Designing a nanobody against a putative xylanase/chitin deacetylase

The target is a putative xylanase/chitin deacetylase from Bacteroidota. The site considered here is made mostly of loops, including segments near both ends of the chain, together with a short stretch of helix and a few strand residues.

The target sequence is: MRNYLIKSPWWLRAIYPNLTWEIPAMDKVVYLTFDDGPTPEITNWVIEQLAKHQALGTFFLIGKNVADNPSVYQQLKDAGHSIGNHTSNHLNGWKHTTKDYLENVKACQDLLADTKLFRPPYGRIKKSQAKALKQDYNIIMWDILSGDFDTSIDGERCYQNVVKHIQPGSIIVFHDSVKAWPRLQIALPKTLEYLKEKGFRMEAL

The starting nanobody is: QVQLVESGGGLVQPGRSLRLSCAASGYTITSRIVAWYRQAPGKQRELVASIMLKGSTNYADSVKGRFTISRDNGKNTVYLQMNSLKPEDTAVYYCNVYNDDYWGQGTQVTVSS

The predicted pose of the binder on its target:
């Protein structure tokens, strides 16, 4: 039994109305997002795939990984992608005080210059944490979760998870991580091809 | 305290142009996802245009090609340039930071001969 939802349901969005689950859009546009990078080689590969399809993405970066891989971080910026904060140590907000959580977000922010985008790891954030962070950030959740982190499914299933639910304005989550790589390497190129064939623009937030 | 103030509306003839402004005090609007909405008498408020942090824009089909949303970071202001105005564009226009609860008074646009 899966312990996550592919498509974010209306009732979850109603509980957290101050978070961004999708972009209200009338145009054929989607927002591809990538969590947990920068990861050497994998993040570079994602940049190359996006470029092949004239796409821009949004990357929610772990501060520790930025500190460890500054050249990959610079390549993301040079390619014109949007950058978001994903905490410095990938904290589960439910397991940390608001003070400790905000300190960890700040540690990541100090490495990322001017980003105004934040995504809580695991999608887990307390209301007090969200209230504090909303002052400085657009808190970005998602419409569609690919499931590329789930080792019990293959890349074809991740691709199907995405394309079955795409709509104008969808925020779509992949992971440019070692764990997700086996599924990402199949699902991302197929998703990009599908979106291009259907006439969607793939833009950064 | 966050305040958004819409301005630039007025009475104009069909085919003319107006530029609406959305100015903020109390925070930086140009660091936010911003949208323009409109509400005609007796109708629900509808999305007109939106702009992302990286500059990606979206438009309602009814205004595409005629309206342009933009921002000026130096003036902490978001604009809606409205060209080739039609009577159907008559409404009160509001700007809003996406996912915020704050709505200003709006600015009236009336397109009539």
């Amino acid at each position: 039994m899966r312990n996550y939802l592919i498509k974010s349901p209306w009732w979850l969005r109603a509980i957290y109305p101050n978070l961004t689950w999708e972009i209200p859009a009338m145009d054929k546009v989607v927002y591809l997002t990538f969590d947990d990078g920068p990861t050497p080689e994998i993040t570079n590969w994602v940049i190359e795939q996006l470029a092949k399809h004239q796409a821009l993405g949004t990357f929610f970066l772990i501060g520790k990984n930025v500190a460890d891989n500054p050249s990959v971080y610079q390549q993301l910026k040079d390619a014109g992608h949007s950058i978001g904060n994903h905490t410095s140590n990938h904290l589960n907000g439910w397991k940390h005080t608001t003070k400790d959580y905000l300190e960890n977000v700040k540690a990541c922010q100090d490495l990322l210059a001017d980003t105004k985008l934040f995504r809580p790891p695991y999608g887990r954030i307390k209301k007090s944490q969200a209230k504090a962070l909303k002052q400085d950030y657009n808190i970005i959740m998602w419409d569609i979760l690919s499931g590329d982190f789930d080792t019990s499914i293959d890349g074809e299933r991740c691709y199907q998870n995405v394309v079955k639910h795409i709509q104008p304005g969808s925020i779509i989550v992949f992971h440019d991580s070692v764990k997700a790589w086996p599924r990402l390497q199949i699902a991302l190129p197929k998703t990009l091809e599908y979106l291009k064939e259907k006439g969607f623009r793939m833009e950064a937030l | 305290q966050v305040q958004l103030v819409e301005s630039g509306g007025g009475l104009v003839q069909p085919g003319r142009s107006l530029r609406l402004s959305c100015a903020a005090s109390g925070y930086t609007i140009t660091s936010r996802i911003v949208a323009w909405y409109r509400q005609a008498p007796g109708k629900q408020r509808e999305l007109v245009a939106s702009i992302m942090l990286k500059g990606s824009t979206n438009y309602a089909d009814s205004v595409k090609g005629r309206f342009t949303i933009s921002r000026d970071n130096g003036k902490n202001t978001v604009y809606l340039q409205m060209n080739s105005l039609k009577p159907e564009d008559t409404a009160v226009y509001y700007c809003n930071v996406y996912n915020d609860d704050y709505w200003g008074q709006g600015t009236q646009v009336t397109v009539s001969s």

All structures and binding effects described here come from computation, not experiment. Residues are numbered sequentially along each chain, without an antibody numbering scheme. Each candidate is made from the best design so far, called the parent, and is compared with it.

In the starting model, the nanobody's CDR1 lies against target K116 and the stretch from K134 to N138. CDR2 runs along target R201 to L205 and reaches across to D27, while CDR3 meets the target loop from N18 to P24.

The first candidate, N58V+N99S, is predicted to bind better. In CDR2, N58 rests on target A25 and hydrogen bonds to target Y31; valine gives up that bond and lies against A25 and D27. In CDR3, S99 touches target N18 and L19 without the asparagine's hydrogen bonds to L19 and T20. Nearby, binder Y98 loses its contacts with target T20 and E22, while binder I33 and K54 gain packing on target N138 and S82, respectively. The lost hydrogen bonds appear dispensable, although neither change can be credited separately. This candidate becomes the parent.

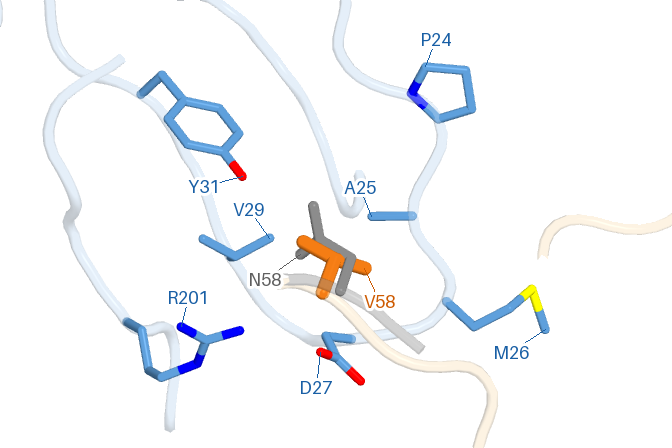
N58V, with the old side chain in gray, the new one in orange, and target residues including A25, D27 and Y31 in blue. Dashes in these pictures mark polar contacts in a single prediction; the description keeps to bonds found in a majority of the models.

With R32K+S56Q, computed binding goes down sharply. In the parent, R32 of CDR1 hydrogen bonds to the backbone of target K134, Q135 and Y137, and S56 of CDR2 sits against target E203 and hydrogen bonds to it. The candidate cannot be placed reliably on the target, and this pair alone does not reveal which change is responsible.

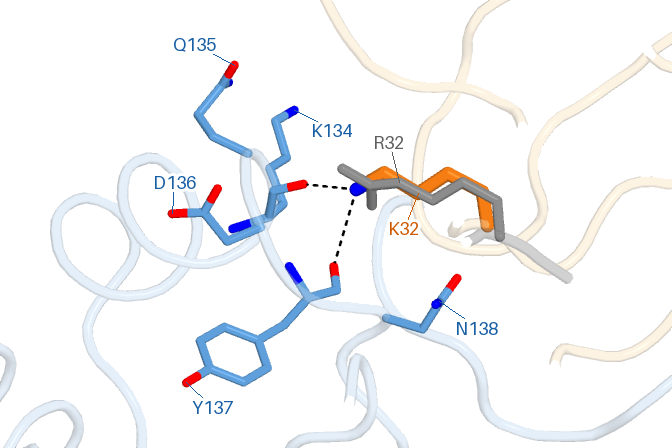
R32K beside the target stretch from K134 to N138.

Predicted affinity decreases with T57W+D101W. W57 keeps the backbone hydrogen bond to target R201 and adds packing against it, while CDR3 position 101 trades a glancing contact with target N18 for one with P17. Binder S56 gains a hydrogen bond to the backbone of target A204, but binder Y59 loses its backbone bond to target D27. That loss may outweigh what the large rings add.

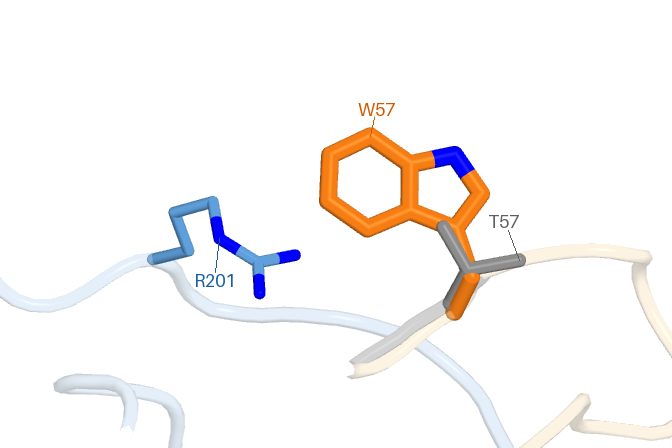
T57W next to target R201.

D100H leaves computed binding about the same. The parent's aspartate, in CDR3, only grazes target N18 and K134, and histidine only grazes N18. A position so loosely engaged probably contributes little with either side chain, and the parent is kept.

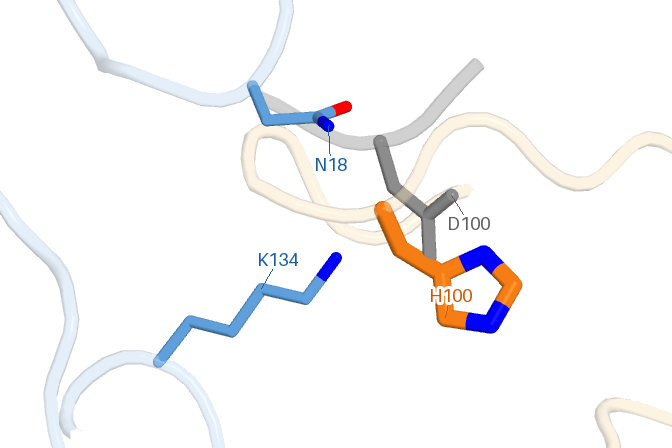
D100H with target N18 and K134.

I33V+S56A is predicted to bind far worse, and no dependable model of the complex emerges. In the parent, I33 of CDR1 contacts target I23 and N138 and bonds to N138 through its backbone. Valine shortens this side chain by a carbon, while alanine removes the hydroxyl with which S56 bonds to target E203. Either small deletion could matter at a closely fitted interface.

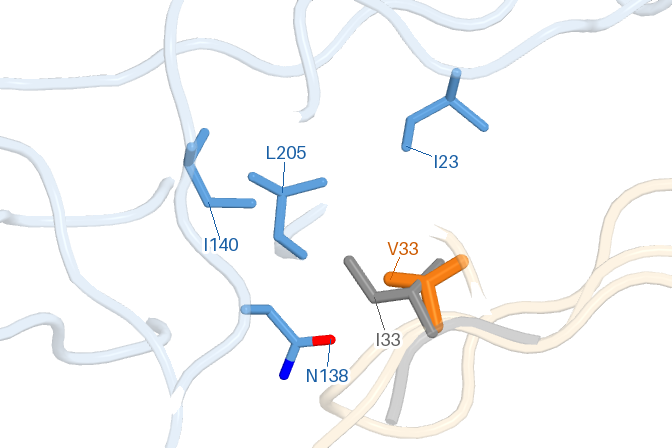
I33V, laid onto the parent's pose, among target I23, N138, I140 and L205.

The single change K54E is predicted to diminish binding greatly. K54, in CDR2, lies against target S82 and A204 and makes a backbone-to-backbone hydrogen bond with L205. The candidate has no trustworthy bound arrangement, but charge offers a plausible reason. Glutamate would bring a negative group near target E203 and the end of the modelled chain at L205.

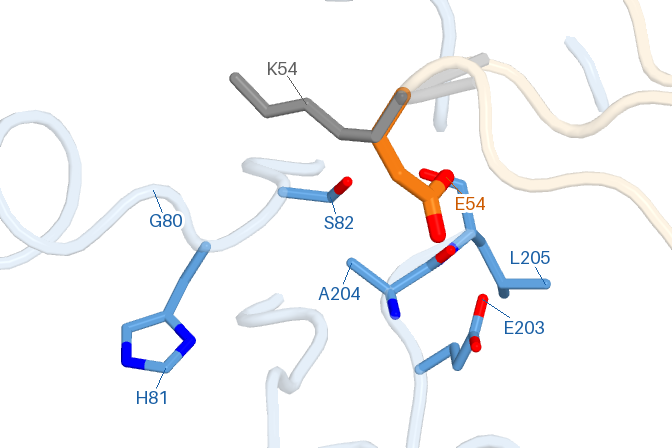
K54E, superimposed on the parent's pose, near target S82, E203, A204 and L205.

For S56W, predicted affinity decreases steeply, and the nanobody's placement becomes uncertain. Tryptophan removes the hydroxyl that bonds to target E203 and puts a large ring in its place. Because this change stands alone, it shows that position 56 is sensitive, whether through crowding, the lost bond or both.

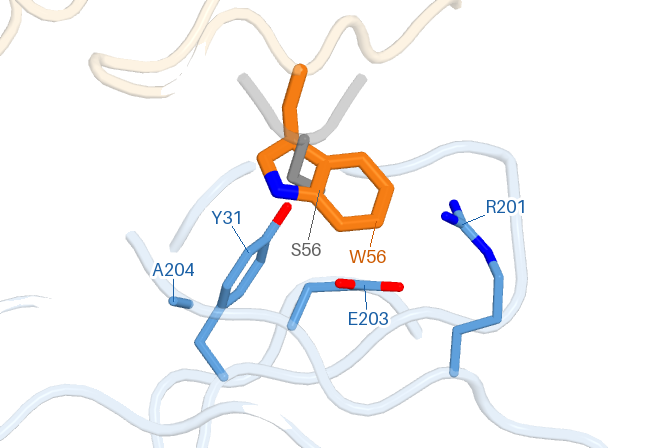
S56W with target Y31, R201, E203 and A204.

R32N+M52L is predicted to bind much worse, with no reliable complex to inspect. Asparagine is probably too short to reproduce arginine's bonds to the target backbone around K134. In CDR2, M52 fills a hydrophobic patch formed by target I23, Y31 and L205, where branched leucine may fit less well than flexible methionine. The two effects cannot be separated.

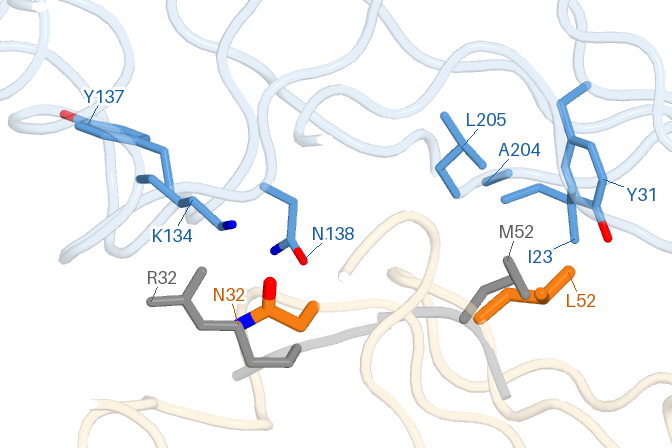
R32N+M52L, laid onto the parent's pose, with target I23, Y31, K134, Y137 and L205.

Computed binding goes down heavily with S56N+Y59E+Y98K. The changes affect the serine at target E203, the tyrosine whose backbone bonds to target D27, and the CDR3 tyrosine that covers target I23 and P24 and bonds to the P24 backbone. The new contacts cannot be assigned. An acid near D27, a charge on nonpolar surface and a larger residue at 56 are all possible liabilities.

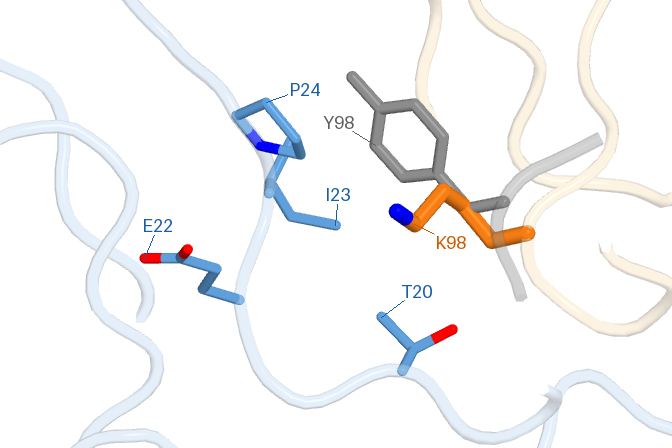
Y98K beside target T20, E22, I23 and P24.

K54V+S56D+S99G brings a large decrease in predicted affinity and leaves the binding mode unresolved. Valine places a branched side chain beside target A204, and glycine removes the side chain that lies by target N18 and L19. Aspartate at 56 would face the like charge of target E203, which makes it a reasonable suspect, though not an isolated one.

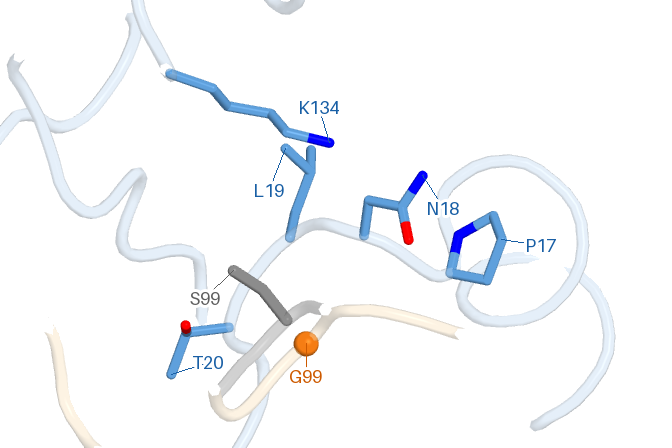
S99G near target N18, L19 and T20.

R32K alone leaves predicted affinity essentially unchanged, and the parent stays. Lysine keeps the hydrogen bonds to the backbone of target K134 and Y137 and loses the one to Q135, so one long, positive donor seems able to replace another. By inference, the steep drop with R32K+S56Q comes mainly from S56Q.

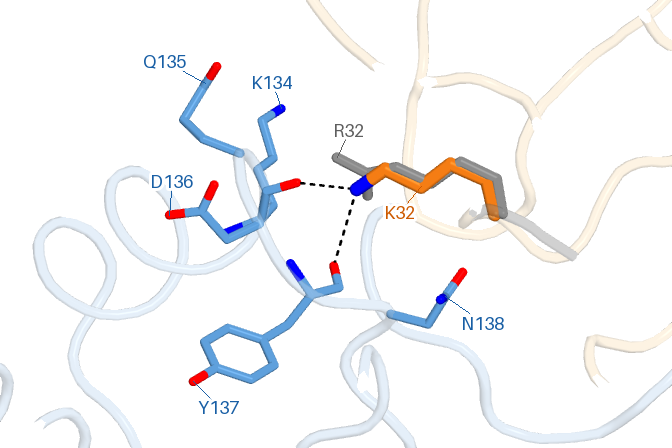
R32K with target K134, Q135 and Y137.

M52L+K54N+V58K is predicted to diminish binding severely. All three changes fall in CDR2, at residues that in the parent meet the target's I23, Y31 and L205 patch, its S82 and A204, and its A25 and D27, respectively. No convincing complex is obtained. Both candidates containing M52L have now fared badly, which casts suspicion on leucine without establishing it as the cause.

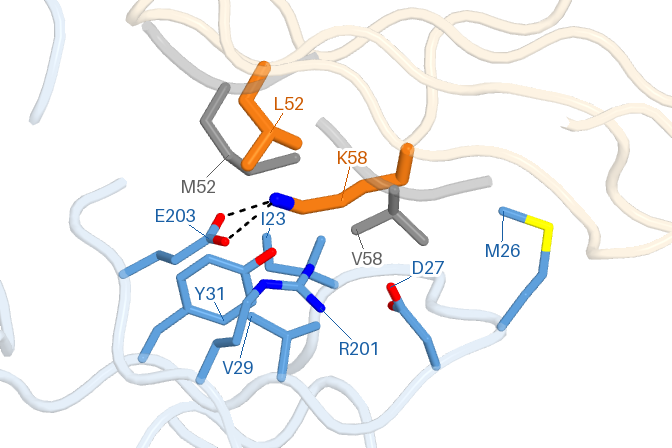
M52L+V58K among target I23, D27, V29, Y31 and E203.

With R32Q, computed binding goes down by a wide margin. Glutamine loses the bonds to the backbone of target K134, Q135 and Y137, and instead touches K116 and bonds to N138 and the D136 backbone. Binder I33 and L53 gain some packing, but L53 leaves target K116, and backbone hydrogen bonds disappear between binder S31 and target N138 and between binder K54 and target L205. The new local bonds seem to come at the cost of the wider alignment of CDR1 and CDR2.

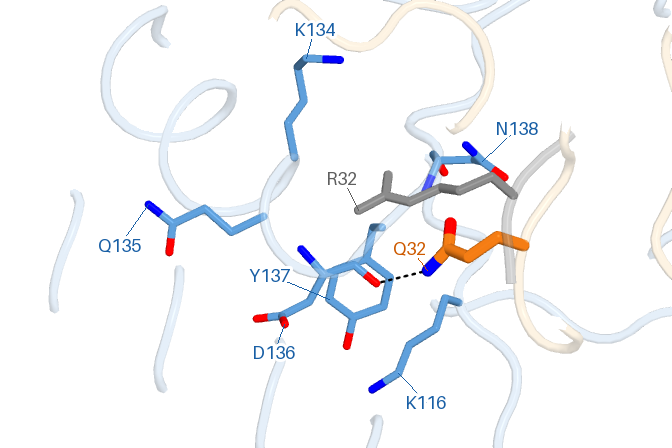
R32Q with target K116, K134, D136 and N138.

K54S is predicted to boost binding. Serine preserves the contact with target A204 and the backbone pairing with L205. It gives up lysine's contact with target S82 but adds a hydrogen bond to the A204 backbone. A small, neutral hydroxyl appears to suit this spot, securing the end of the target chain without the charge that glutamate brings. The new parent carries K54S+N58V+N99S.

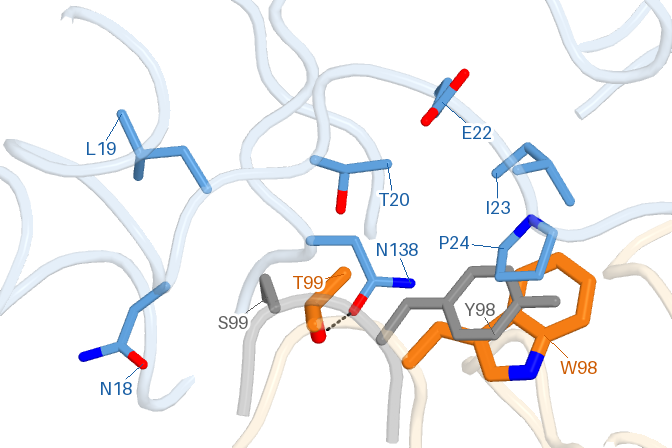
K54S beside target S82, A204 and L205.

V58S+Y59G+S99Y is predicted to bind worse. S99 makes only faint contacts in the current parent, whereas Y99 spreads over target N18, L19 and T20 and forms hydrogen bonds with K134 and the E22 backbone. In CDR2, S58 exchanges packing on target A25 for a hydrogen bond to D27, and G59 loses the backbone bond to D27. A like-charge approach between binder D61 and target D27 also disappears. The lost packing and a more flexible CDR2 may cost more than these gains return.

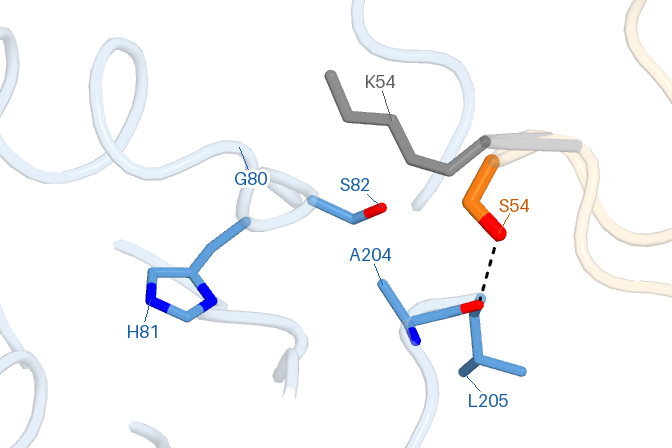
S99Y along the target segment from P17 to I23.

Predicted affinity increases with S31D+R32F+Y98L. D31 retains the contact with target K116 and the backbone bond to N138, and adds a salt bridge to K116. F32 replaces arginine's hydrogen bonds with packing across target D136, Y137 and N138. L98 touches only target P24, where tyrosine also reached T20 and I23, and binder S99 gains a hydrogen bond to T20. The charge pair and the aromatic packing are both plausible contributors, but no change is isolated. Position 32 evidently need not donate hydrogen bonds in this setting. All three changes are carried forward.

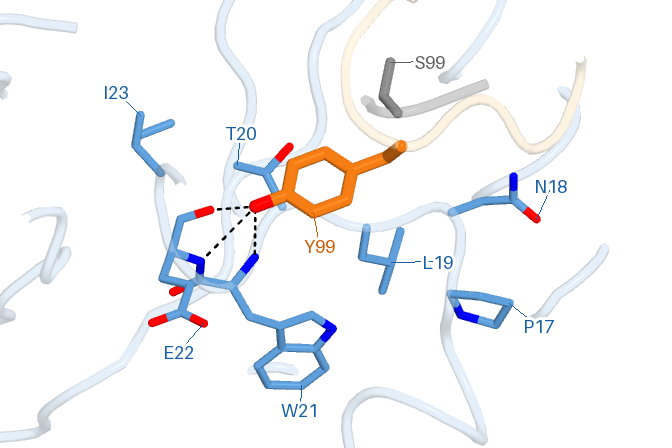

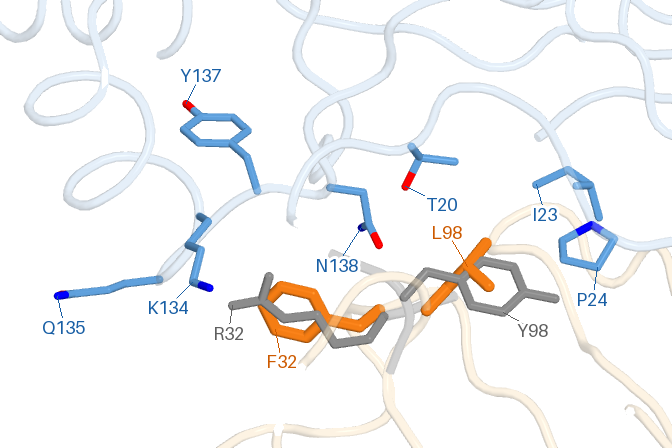

R32F+Y98L with target T20, I23, P24, Y137 and N138.

With I33Q+S54Y+L98M, computed binding goes down drastically, and the bound structure is too uncertain to read. Glutamine makes the nonpolar residue against target N138 polar, tyrosine puts a bulky ring where serine bonds to target A204, and methionine alters the contact with target P24. The first two look more disruptive on chemical grounds, but their shares are unknown. The parent is retained.

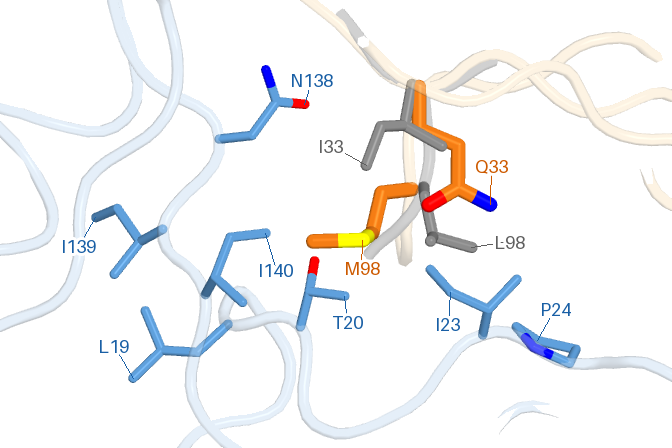
I33Q+L98M, overlaid on the parent's pose, near target I23, P24, N138 and I140.

The best design overall is S31D+R32F+K54S+N58V+Y98L+N99S. It is predicted to bind far better than the starting nanobody, and its interface is modelled with confidence.

Its sequence is: QVQLVESGGGLVQPGRSLRLSCAASGYTITDFIVAWYRQAPGKQRELVASIMLSGSTVYADSVKGRFTISRDNGKNTVYLQMNSLKPEDTAVYYCNVLSDDYWGQGTQVTVSS

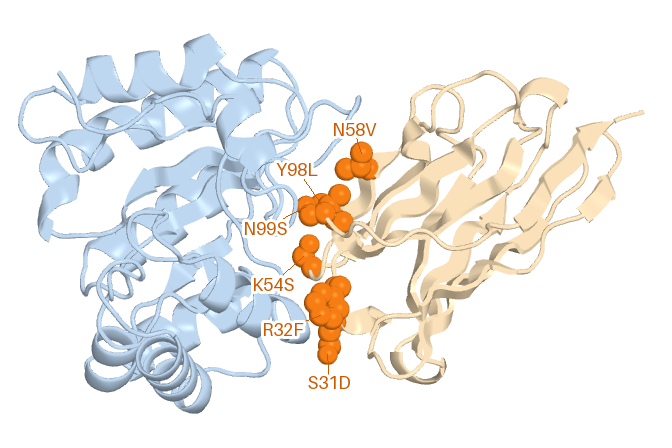
The whole final complex, with the target in pale blue, the binder in pale orange and the side chains that differ from the start as orange spheres.

Against this target, the predictions favor a CDR2 that fits closely along the end of the target chain. Serine is preferred at binder positions 54 and 56, where it bonds to target A204 and E203. Around these serines, the best design keeps M52 on the target's I23, Y31 and L205 patch, L53 on K116 and L117, and V58 on A25. It also keeps backbone hydrogen bonds from binder positions 54, 57 and 59 to target L205, R201 and D27, and a salt bridge from framework K64 to D27.

In CDR1, the favored combination is an acid at 31 facing target K116, an aromatic ring at 32 over target D136 to N138, and isoleucine at 33, with the backbone bonds to N138 intact. A long, positive side chain also serves at 32. In CDR3, modest contacts appear sufficient, with leucine at 98 on target P24 and serine at 99 by target N18 to T20.

The predictions argue most directly against glutamate at 54, bulk at 56 and glutamine at 32. Every candidate that replaces S56 fares much worse, and added packing brings no net benefit in the candidates that lose one of the interface's backbone bonds to target D27, N138 or L205.